Target, an ArsR/SmtB family transcription factor: MTENQLQSDTPTFGTEAARLFRCLGDSTRLSLMLLIQEQGELCVCELTEALQLSQPKISRHLAQLRQCGLVEDRRQGQWVFYRLPDSLPGWMGRVLAATAAGQARMIEPAIQRLEVMQNRPERCC

Starting nanobody, numbered sequentially along the chain: QVQLVESGGGLVQAEGSLRLSCLVSGDIGRNYVMGWYRQAPGKQREFVARILALGTTRYADSVRGRFTISKDNSKKTLYLQMGSLQPEDTAVYYCRLTYRGDYWGQGTQVTVSS

A model of the two together, with the target as the first chain:
């Protein structure tokens, strides 16, 4: 955190929003964000089942989203869960909520696959 | 830590109404999902409804149009208004919160008599 406070290569005023939208400008990454928002938190195995994509592809996109600051992870035993960080700017949360309302069909099949998925990880204990 | 306490269950006649409440205690941030699930005897727990922090609601097909999920942020309370109740709605109803893990209430019994 502190090591980048004085760096001139950090995005300056006015470019941060564009950077975040570029990070969302991929159909897989946008779908991941909408799914995570809808469910609260999800692990890679759940996202793989939901999107019917390979684990390496899902993991690569999650790493990009984390680098952008759009997701954070938490570890529980052998599981890693991804969620929207509490530090997410409020306006970005509203963009994602509006996208979910206007593009609900985008993730509907993925949500249906999650609802019937067996052996989903336990998130407590 | 986070705790959830349900109330409002009971016995009601078919076509009747009931309102469940779930009081949330503890600290939660901005990005959470709350919801209601139910489990009838001998069956697996099933999704009923959920509400996102910014207010988006989702419903199971079996309850759409009959049940309404809502929340009151100032009271830290989640609600489920259940109308047009049928015997097949008989179940233990559980409140769920997903925020850095899953939290569940102990459940409240709803019994719908014919």
């Amino acid at each position: 955190m502190t090591e980048n406070q004085l760096q001139s290569d950090t995005p300056t005023f006015g470019t941060e929003a564009a950077r975040l939208f570029r990070c969302l400008g991929d159909s897989t990454r946008l779908s991941l964000m909408l799914l995570i928002q809808e469910q609260g938190e999800l692990c890679v195995c759940e996202l793989t089942e939901a999107l019917q994509l390979s684990q390496p592809k899902i993991s690569r996109h999650l790493a990009q989203l984390r680098q952008c600051g759009l997701v954070e992870d938490r570890r529980q035993g052998q599981w890693v869960f991804y969620r929207l960080p509490d530090s997410l700017p409020g306006w970005m949360g509203r963009v994602l909520a509006a996208t979910a309302a206007g593009q609900a069909r985008m993730i509907e099949p993925a949500i249906q696959r999650l609802e019937v998925m067996q052996n989903r990880p336990e998130r407590c204990c | 830590q986070v705790q959830l306490v349900e109330s409002g269950g009971g016995l009601v006649q078919a076509e009747g109404s009931l309102r469940l409440s779930c009081l949330v205690s503890g600290d939660i941030g901005r990005n959470y999902v709350m919801g209601w699930y139910r489990q009838a005897p001998g069956k697996q727990r099933e999704f009923v409804a959920r509400i996102l922090a910014l207010g988006t609601t989702r419903y199971a097909d079996s309850v759409r149009g009959r049940f309404t999920i809502s929340k009151d942020n100032s009271k830290k309370t989640l609600y489920l208004q259940m109308g047009s109740l049928q015997p097949e709605d008989t179940a233990v109803y559980y409140c769920r919160l997903t925020y850095r893990g899953d939290y569940w209430g102990q459940g409240t019994q709803v019994t719908v008599s014919s």

All structures and outcomes described here were predicted by computation, and none was measured.

## Mutant 1

N31R+R58F+G101L changed all three binding loops. The binder's Asn31 had hydrogen-bonded to target Arg83 and Pro85, Arg58 had formed a salt bridge with target Glu38, and the Gly101 backbone had hydrogen-bonded to target Glu41. Predicted affinity decreased sharply. No reliable pose emerged, so the cause could not be assigned.

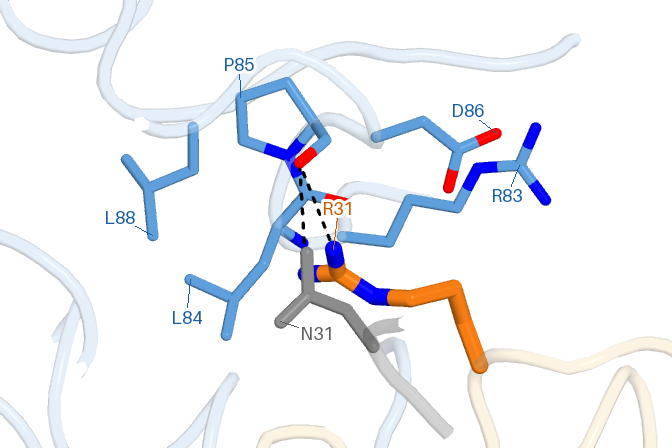
N31R near target Arg83, Leu84 and Pro85, with the old side chain gray, the new one orange and target residues blue. Only one of the repeated predictions is pictured each time, with dashes for its possible hydrogen bonds; some don't hold up in repeat predictions, and the text doesn't count them.

## Mutant 2

L54T+R100P+G101I replaced binder Leu54, which lay against target Arg94, and Arg100, which paired with target Glu72, along with Gly101. The mutant ranked far worse than the incumbent, still the starting design. Its placement was uncertain, but proline and isoleucine may both have restricted the CDR3 backbone.

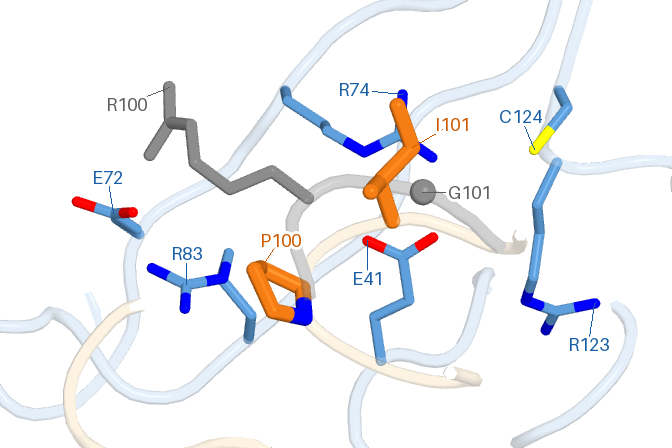
R100P+G101I overlaid on the incumbent's pose, near target Glu41, Glu72 and Arg83.

## Mutant 3

R58H+Y99H+G101W altered the binder's Arg58 and Gly101 again, plus Tyr99, which rested on target Arg83 and hydrogen-bonded to Asp86. Computed binding went down steeply, with no dependable pose. Mostly neutral histidine would probably replace arginine poorly beside a glutamate.

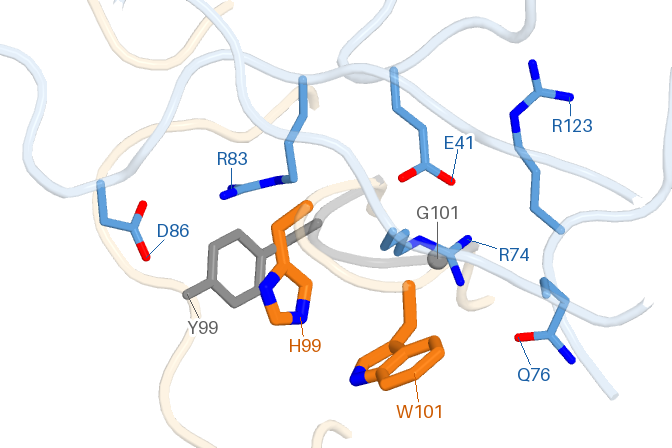
G101W+Y99H overlaid on the incumbent's pose, near target Glu41, Arg83 and Asp86.

## Mutant 4

In G29S+L52V+G101I, binder Gly29 had grazed target Asp86, Leu52 had leaned on target Gln37 and Glu38, and Gly101 had bonded to target Glu41. The mutant was predicted to bind much more weakly and could not be placed reliably. Every mutant so far had enlarged Gly101, suggesting a need for glycine's small size or flexibility.

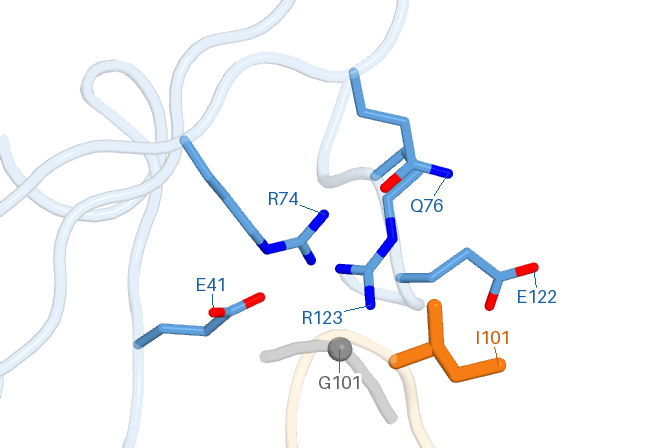
G101I near target Glu41, Arg74 and Arg123.

## Mutant 5

N31K changed only the binder asparagine that had contacted target Arg83, Leu84 and Pro85. Predicted affinity was essentially unchanged, and the incumbent stayed. Lysine merely brushed this stretch, and binder Arg30 lost its hydrogen bonds to target Asp86 and Leu88. Binder Leu54 gained contact with target Gln37, Leu84 and Leu88, perhaps compensating.

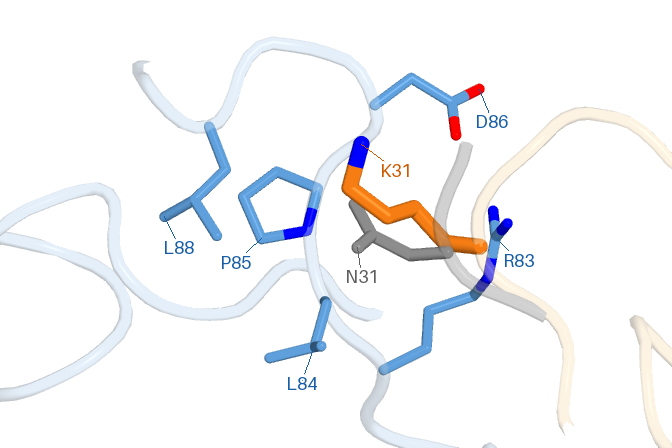
N31K beside target Leu84, Pro85, Asp86 and Leu88.

## Mutant 6

R50P+L52F+L54I altered CDR2, where Arg50 had formed a salt bridge with target Glu38 and the leucines had touched target Gln37, Glu38 and Arg94. The predicted effect was strongly negative. No trustworthy pose resulted, though proline removed a charge and may have distorted the strand leading into the loop.

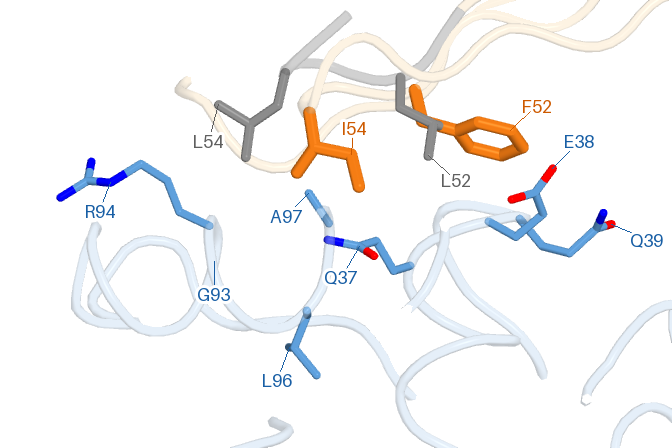
L52F+L54I overlaid on the incumbent's pose, near target Gln37, Glu38 and Arg94.

## Mutant 7

N31T+V33I+L52M replaced binder Asn31, beside target Leu84; Val33, against target Gln39 and Gly40; and Leu52, against target Gln37 and Glu38. It ranked worse. Thr31 hydrogen-bonded to target Arg83, Leu84 and Asp86, Ile33 touched target Glu38 and Gly40, and Met52 kept leucine's partners. These contacts did not explain the decline.

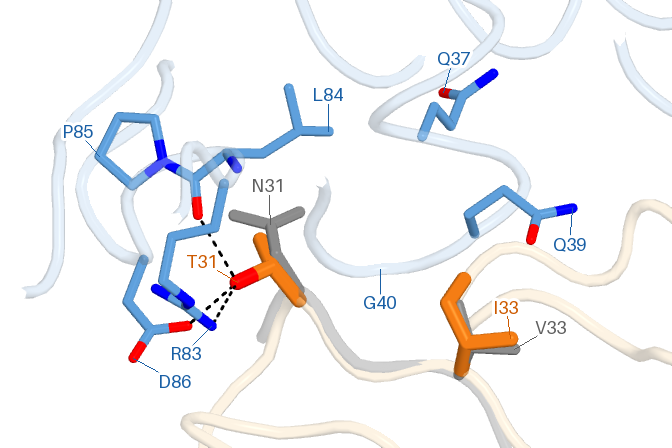
N31T+V33I near target Gly40, Arg83, Leu84 and Asp86.

## Mutant 8

R96L+Y99A+G101Y changed binder Arg96, which sat near the like-charged target Arg123, together with Tyr99 and Gly101, partners of target Asp86 and Glu41 respectively. Predicted affinity decreased greatly, and the pose was unresolved. Any relief of repulsion was apparently outweighed, possibly by removing the Tyr99 ring or crowding position 101.

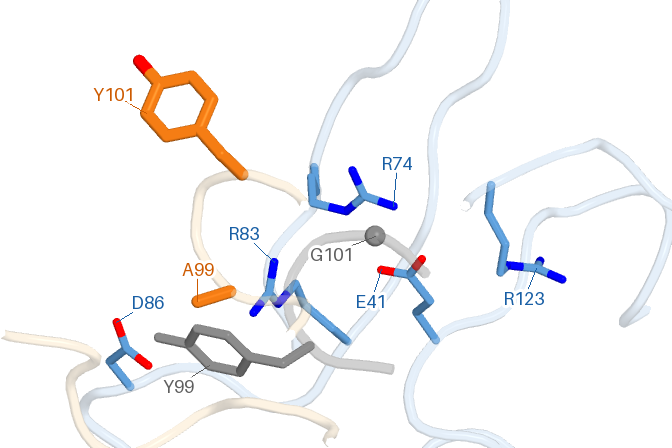
Y99A+G101Y near target Glu41, Arg83 and Asp86.

## Mutant 9

T98V exchanged a hydroxyl for a methyl where the binder's CDR3 met target Gly40 and Glu41. The mutant was predicted to bind more tightly and became the incumbent. Valine kept those contacts, while binder Asn31 gained a backbone hydrogen bond to target Asp86. A similarly shaped nonpolar residue may have avoided the cost of burying a hydroxyl.

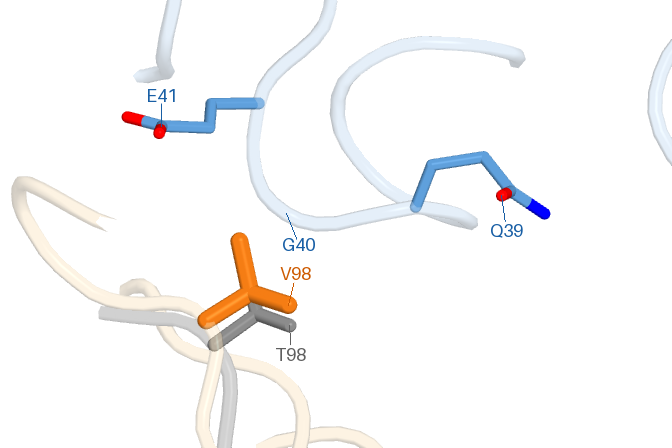
T98V beside target Gln39, Gly40 and Glu41.

## Mutant 10

N31Y+L54N+R100K replaced binder Asn31, on target residues Arg83 to Asp86; Leu54, against target Gly93 and Arg94; and Arg100, paired with target Glu72. Computed binding went up, and all three substitutions were carried forward.

Tyr31 lay against target Leu84, Pro85, Asp86, Leu88 and Gly93, hydrogen-bonding to the backbone of Leu88 and Pro89. Binder Asn54 made only glancing contact, and Lys100 paired with target Asp86. Tyrosine's broad ring and polar tip plausibly suited this loop, although its contribution was not isolated.

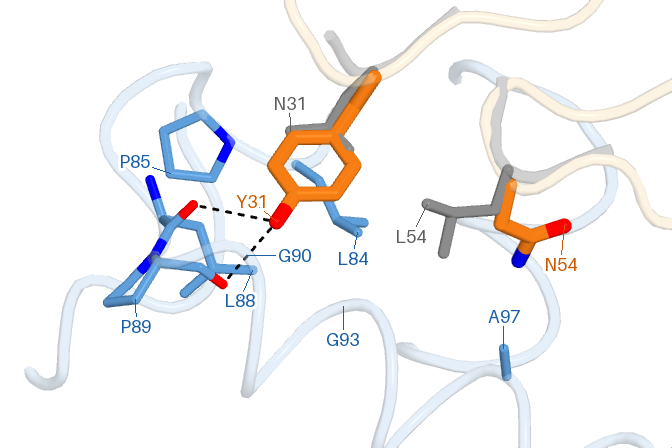
N31Y+L54N near target Leu84, Leu88, Pro89, Gly93 and Ala97.

## Mutant 11

V98H revisited the binder position resting on target Gly40 and Glu41. It ranked far worse. Histidine kept both contacts, reached target Arg123 and hydrogen-bonded to the Glu41 backbone, while binder Arg50 lost its packing against target Glu38. Taken with threonine and valine, this suggested that a compact nonpolar fit mattered more than added contacts.

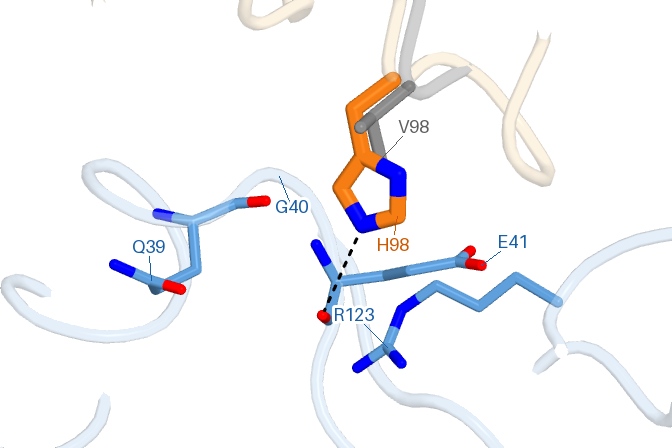
V98H beside target Gly40, Glu41 and Arg123.

## Mutant 12

K100R restored arginine where the binder's lysine had touched target Arg83 and paired with Asp86. The predicted effect was neutral, so the incumbent kept lysine. Arginine bridged to both Glu72 and Asp86 on the target, yet either positive side chain seemed to suffice.

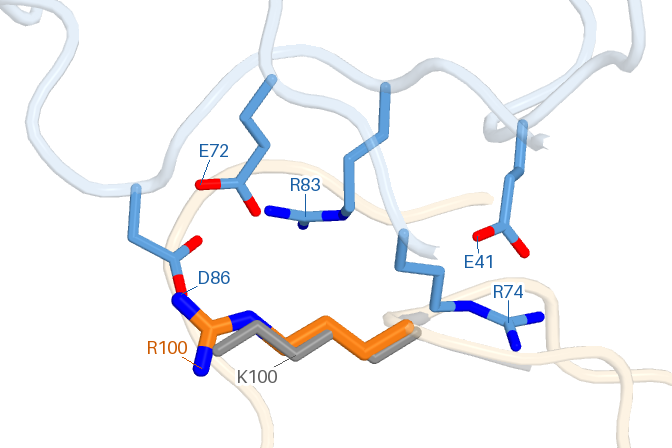
K100R among target Glu72, Arg83 and Asp86.

## Mutant 13

V33G+R50N+Y103D changed binder Val33, against target Gln39 and Gly40; Arg50, paired with target Glu38; and Tyr103, which had no persistent contact. Computed binding went down heavily, leaving no credible pose. Lost packing and lost charge pairing could both have contributed.

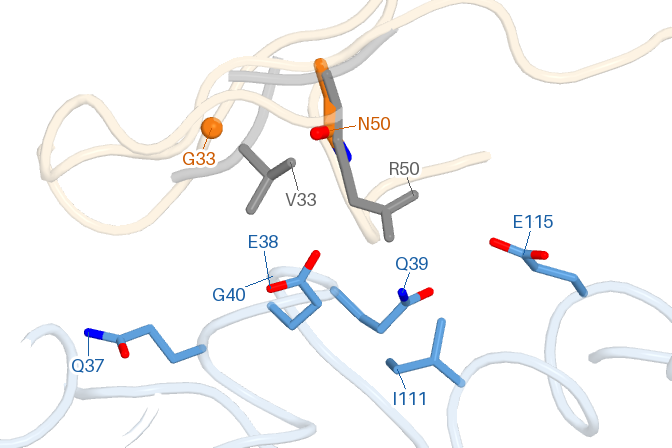
R50N+V33G overlaid on the incumbent's pose, near target Glu38, Gln39 and Gly40.

## Mutant 14

I28L+M34L+K100R changed two CDR1 residues without lasting target contact, plus the lysine paired with target Asp86. Predicted affinity increased, making this the incumbent. Neither leucine engaged the target, Arg100 again bridged target Glu72 and Asp86, and binder Arg30 gained contact with target Pro89. Because K100R alone had been neutral, one or both leucines probably helped, perhaps by adjusting CDR1 from within.

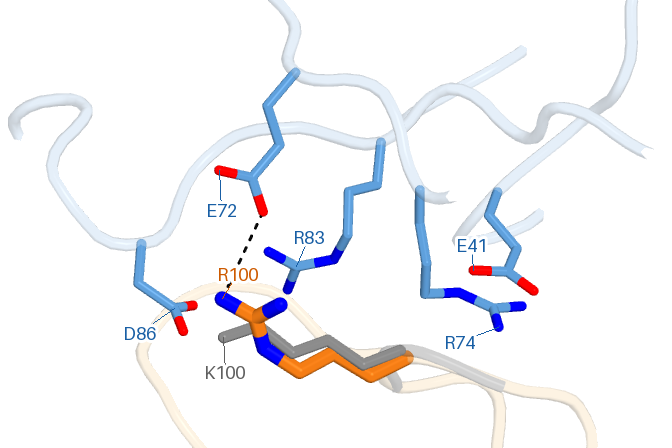
K100R near target Glu72, Arg74, Arg83 and Asp86.

## Mutant 15

G29V+R58P+G101D replaced binder Gly29, which skimmed target Asp86; Arg58, now paired with target Glu38 and Glu115; and Gly101, bonded to target Glu41. The mutant was predicted to bind far more weakly. No pose was convincing, but removing a positive charge and adding a negative one probably suited these glutamates poorly.

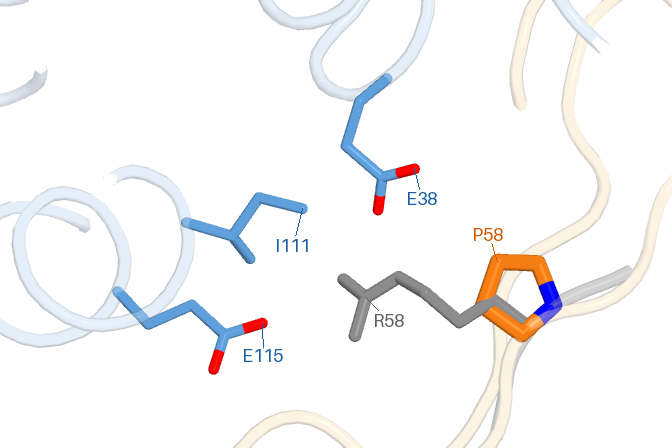
R58P overlaid on the incumbent's pose, near target Glu38, Ile111 and Glu115.

## Mutant 16

Y31H+Y99L+G101Q exchanged the binder tyrosines lying along target residues Arg83 to Pro89, and the glycine at target Glu41. The predicted effect was large and negative, with no settled pose. Reduced aromatic packing or a crowded CDR3 could have been responsible.

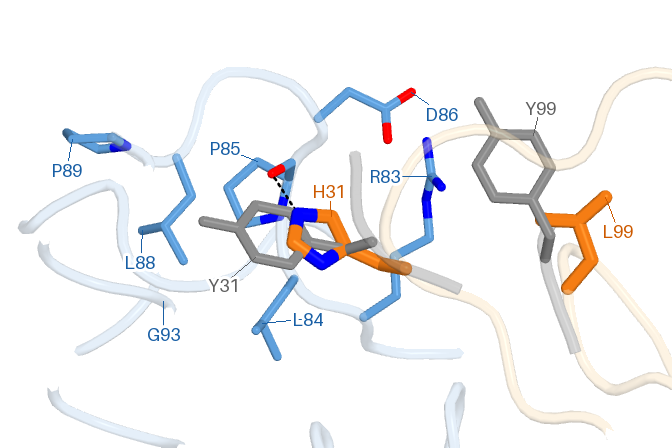
Y31H+Y99L near target Arg83, Asp86, Leu88 and Pro89.

## Mutant 17

R30G+V33A+R100A shortened binder Arg30, which contacted target Asp86, Leu88, Pro89 and Gly90; Val33, on target Gly40; and Arg100, between target Glu72 and Asp86. Predicted affinity decreased markedly. The complex could not be modelled with confidence, perhaps because several separate contact patches were trimmed together.

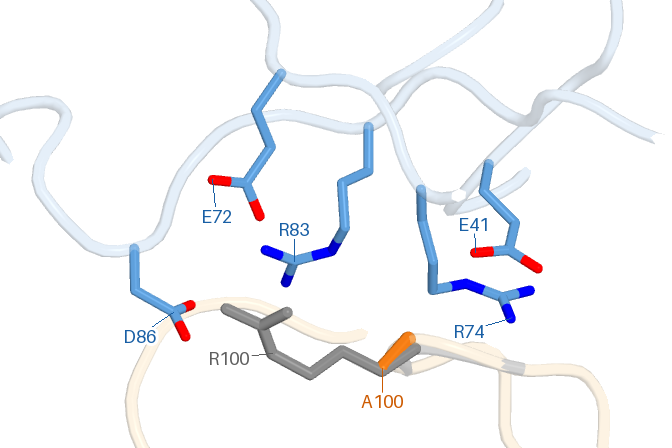
R100A overlaid on the incumbent's pose, near target Glu72, Arg83 and Asp86.

## Mutant 18

R50Y+Y99A+R100E changed binder Arg50, paired with target Glu38; Tyr99, on target Arg83 and Asp86; and Arg100, paired with target Glu72 and Asp86. It ranked much worse and gave no reliable pose. Glutamate at position 100 would probably repel arginine's former acidic partners.

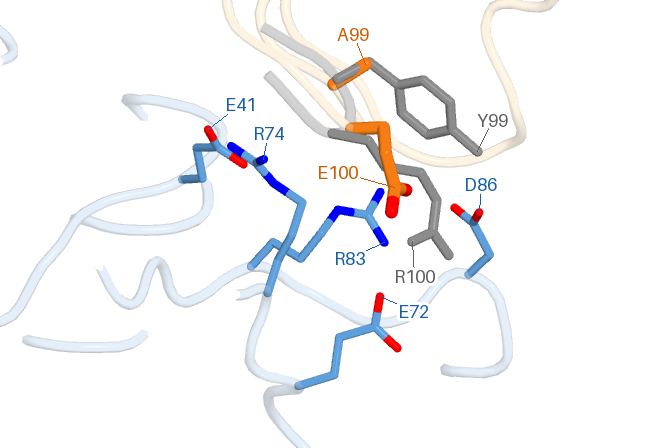
R100E+Y99A overlaid on the incumbent's pose, near target Glu72, Arg83 and Asp86.

## Mutant 19

R30L+Y31F+R58N replaced binder Arg30 and Tyr31, both hydrogen-bonded to the backbone of target Leu88, and Arg58, paired with target Glu38 and Glu115. Computed binding went down sharply. The pose was uncertain, but leucine and phenylalanine cannot make those side-chain hydrogen bonds and asparagine lacks the charge, any of which may have mattered.

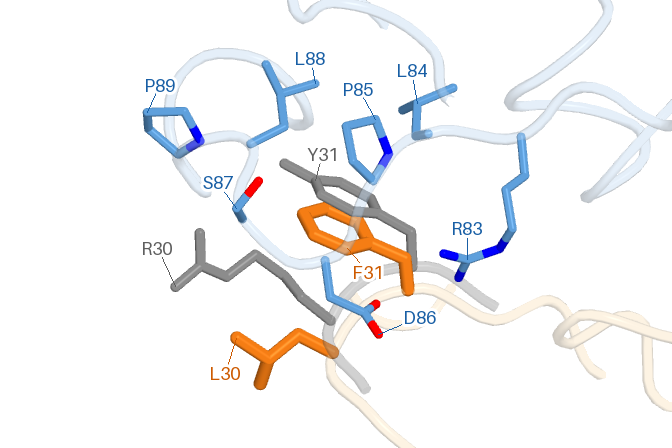
Y31F+R30L overlaid on the incumbent's pose, near target Asp86, Leu88 and Pro89.

## The final design and the target's preferences

Mutant 14 was the best overall. It carried I28L+N31Y+M34L+L54N+T98V and ranked far better than the start, with a confidently predicted interface.

Final sequence: QVQLVESGGGLVQAEGSLRLSCLVSGDLGRYYVLGWYRQAPGKQREFVARILANGTTRYADSVRGRFTISKDNSKKTLYLQMGSLQPEDTAVYYCRLVYRGDYWGQGTQVTVSS

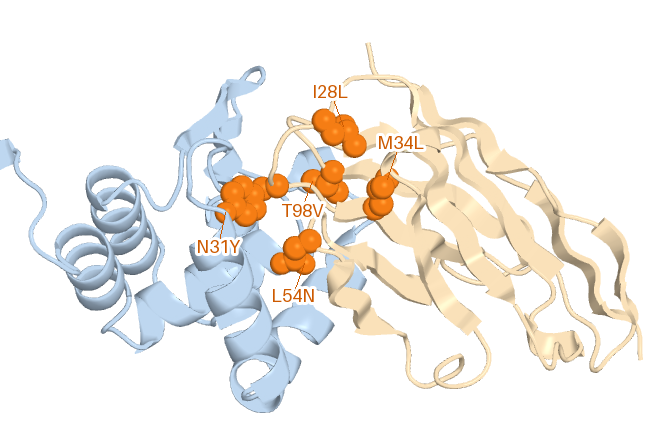
The final complex, with the target pale blue, the binder pale orange and side chains that differ from the start as orange spheres.

The predictions favored positive binder residues facing the target's acids: Arg50 and Arg58 at Glu38, Arg58 also at Glu115, and arginine or lysine at position 100 near Glu72 and Asp86. Along target residues Arg83 to Gly93, they favored binder Arg30, Tyr31 and Tyr99, which combined packing with hydrogen bonds. At target Gly40 and Glu41, they favored compact binder residues: Val33, Val98 and Gly101. Leucines at binder positions 28 and 34 may have helped indirectly.

The predictions argued against histidine at binder position 98, and against combinations that enlarged Gly101, removed the salt bridges or interface tyrosines, or introduced proline. Only at position 98 did single substitutions shift the ranking, so the other preferences remained inferences.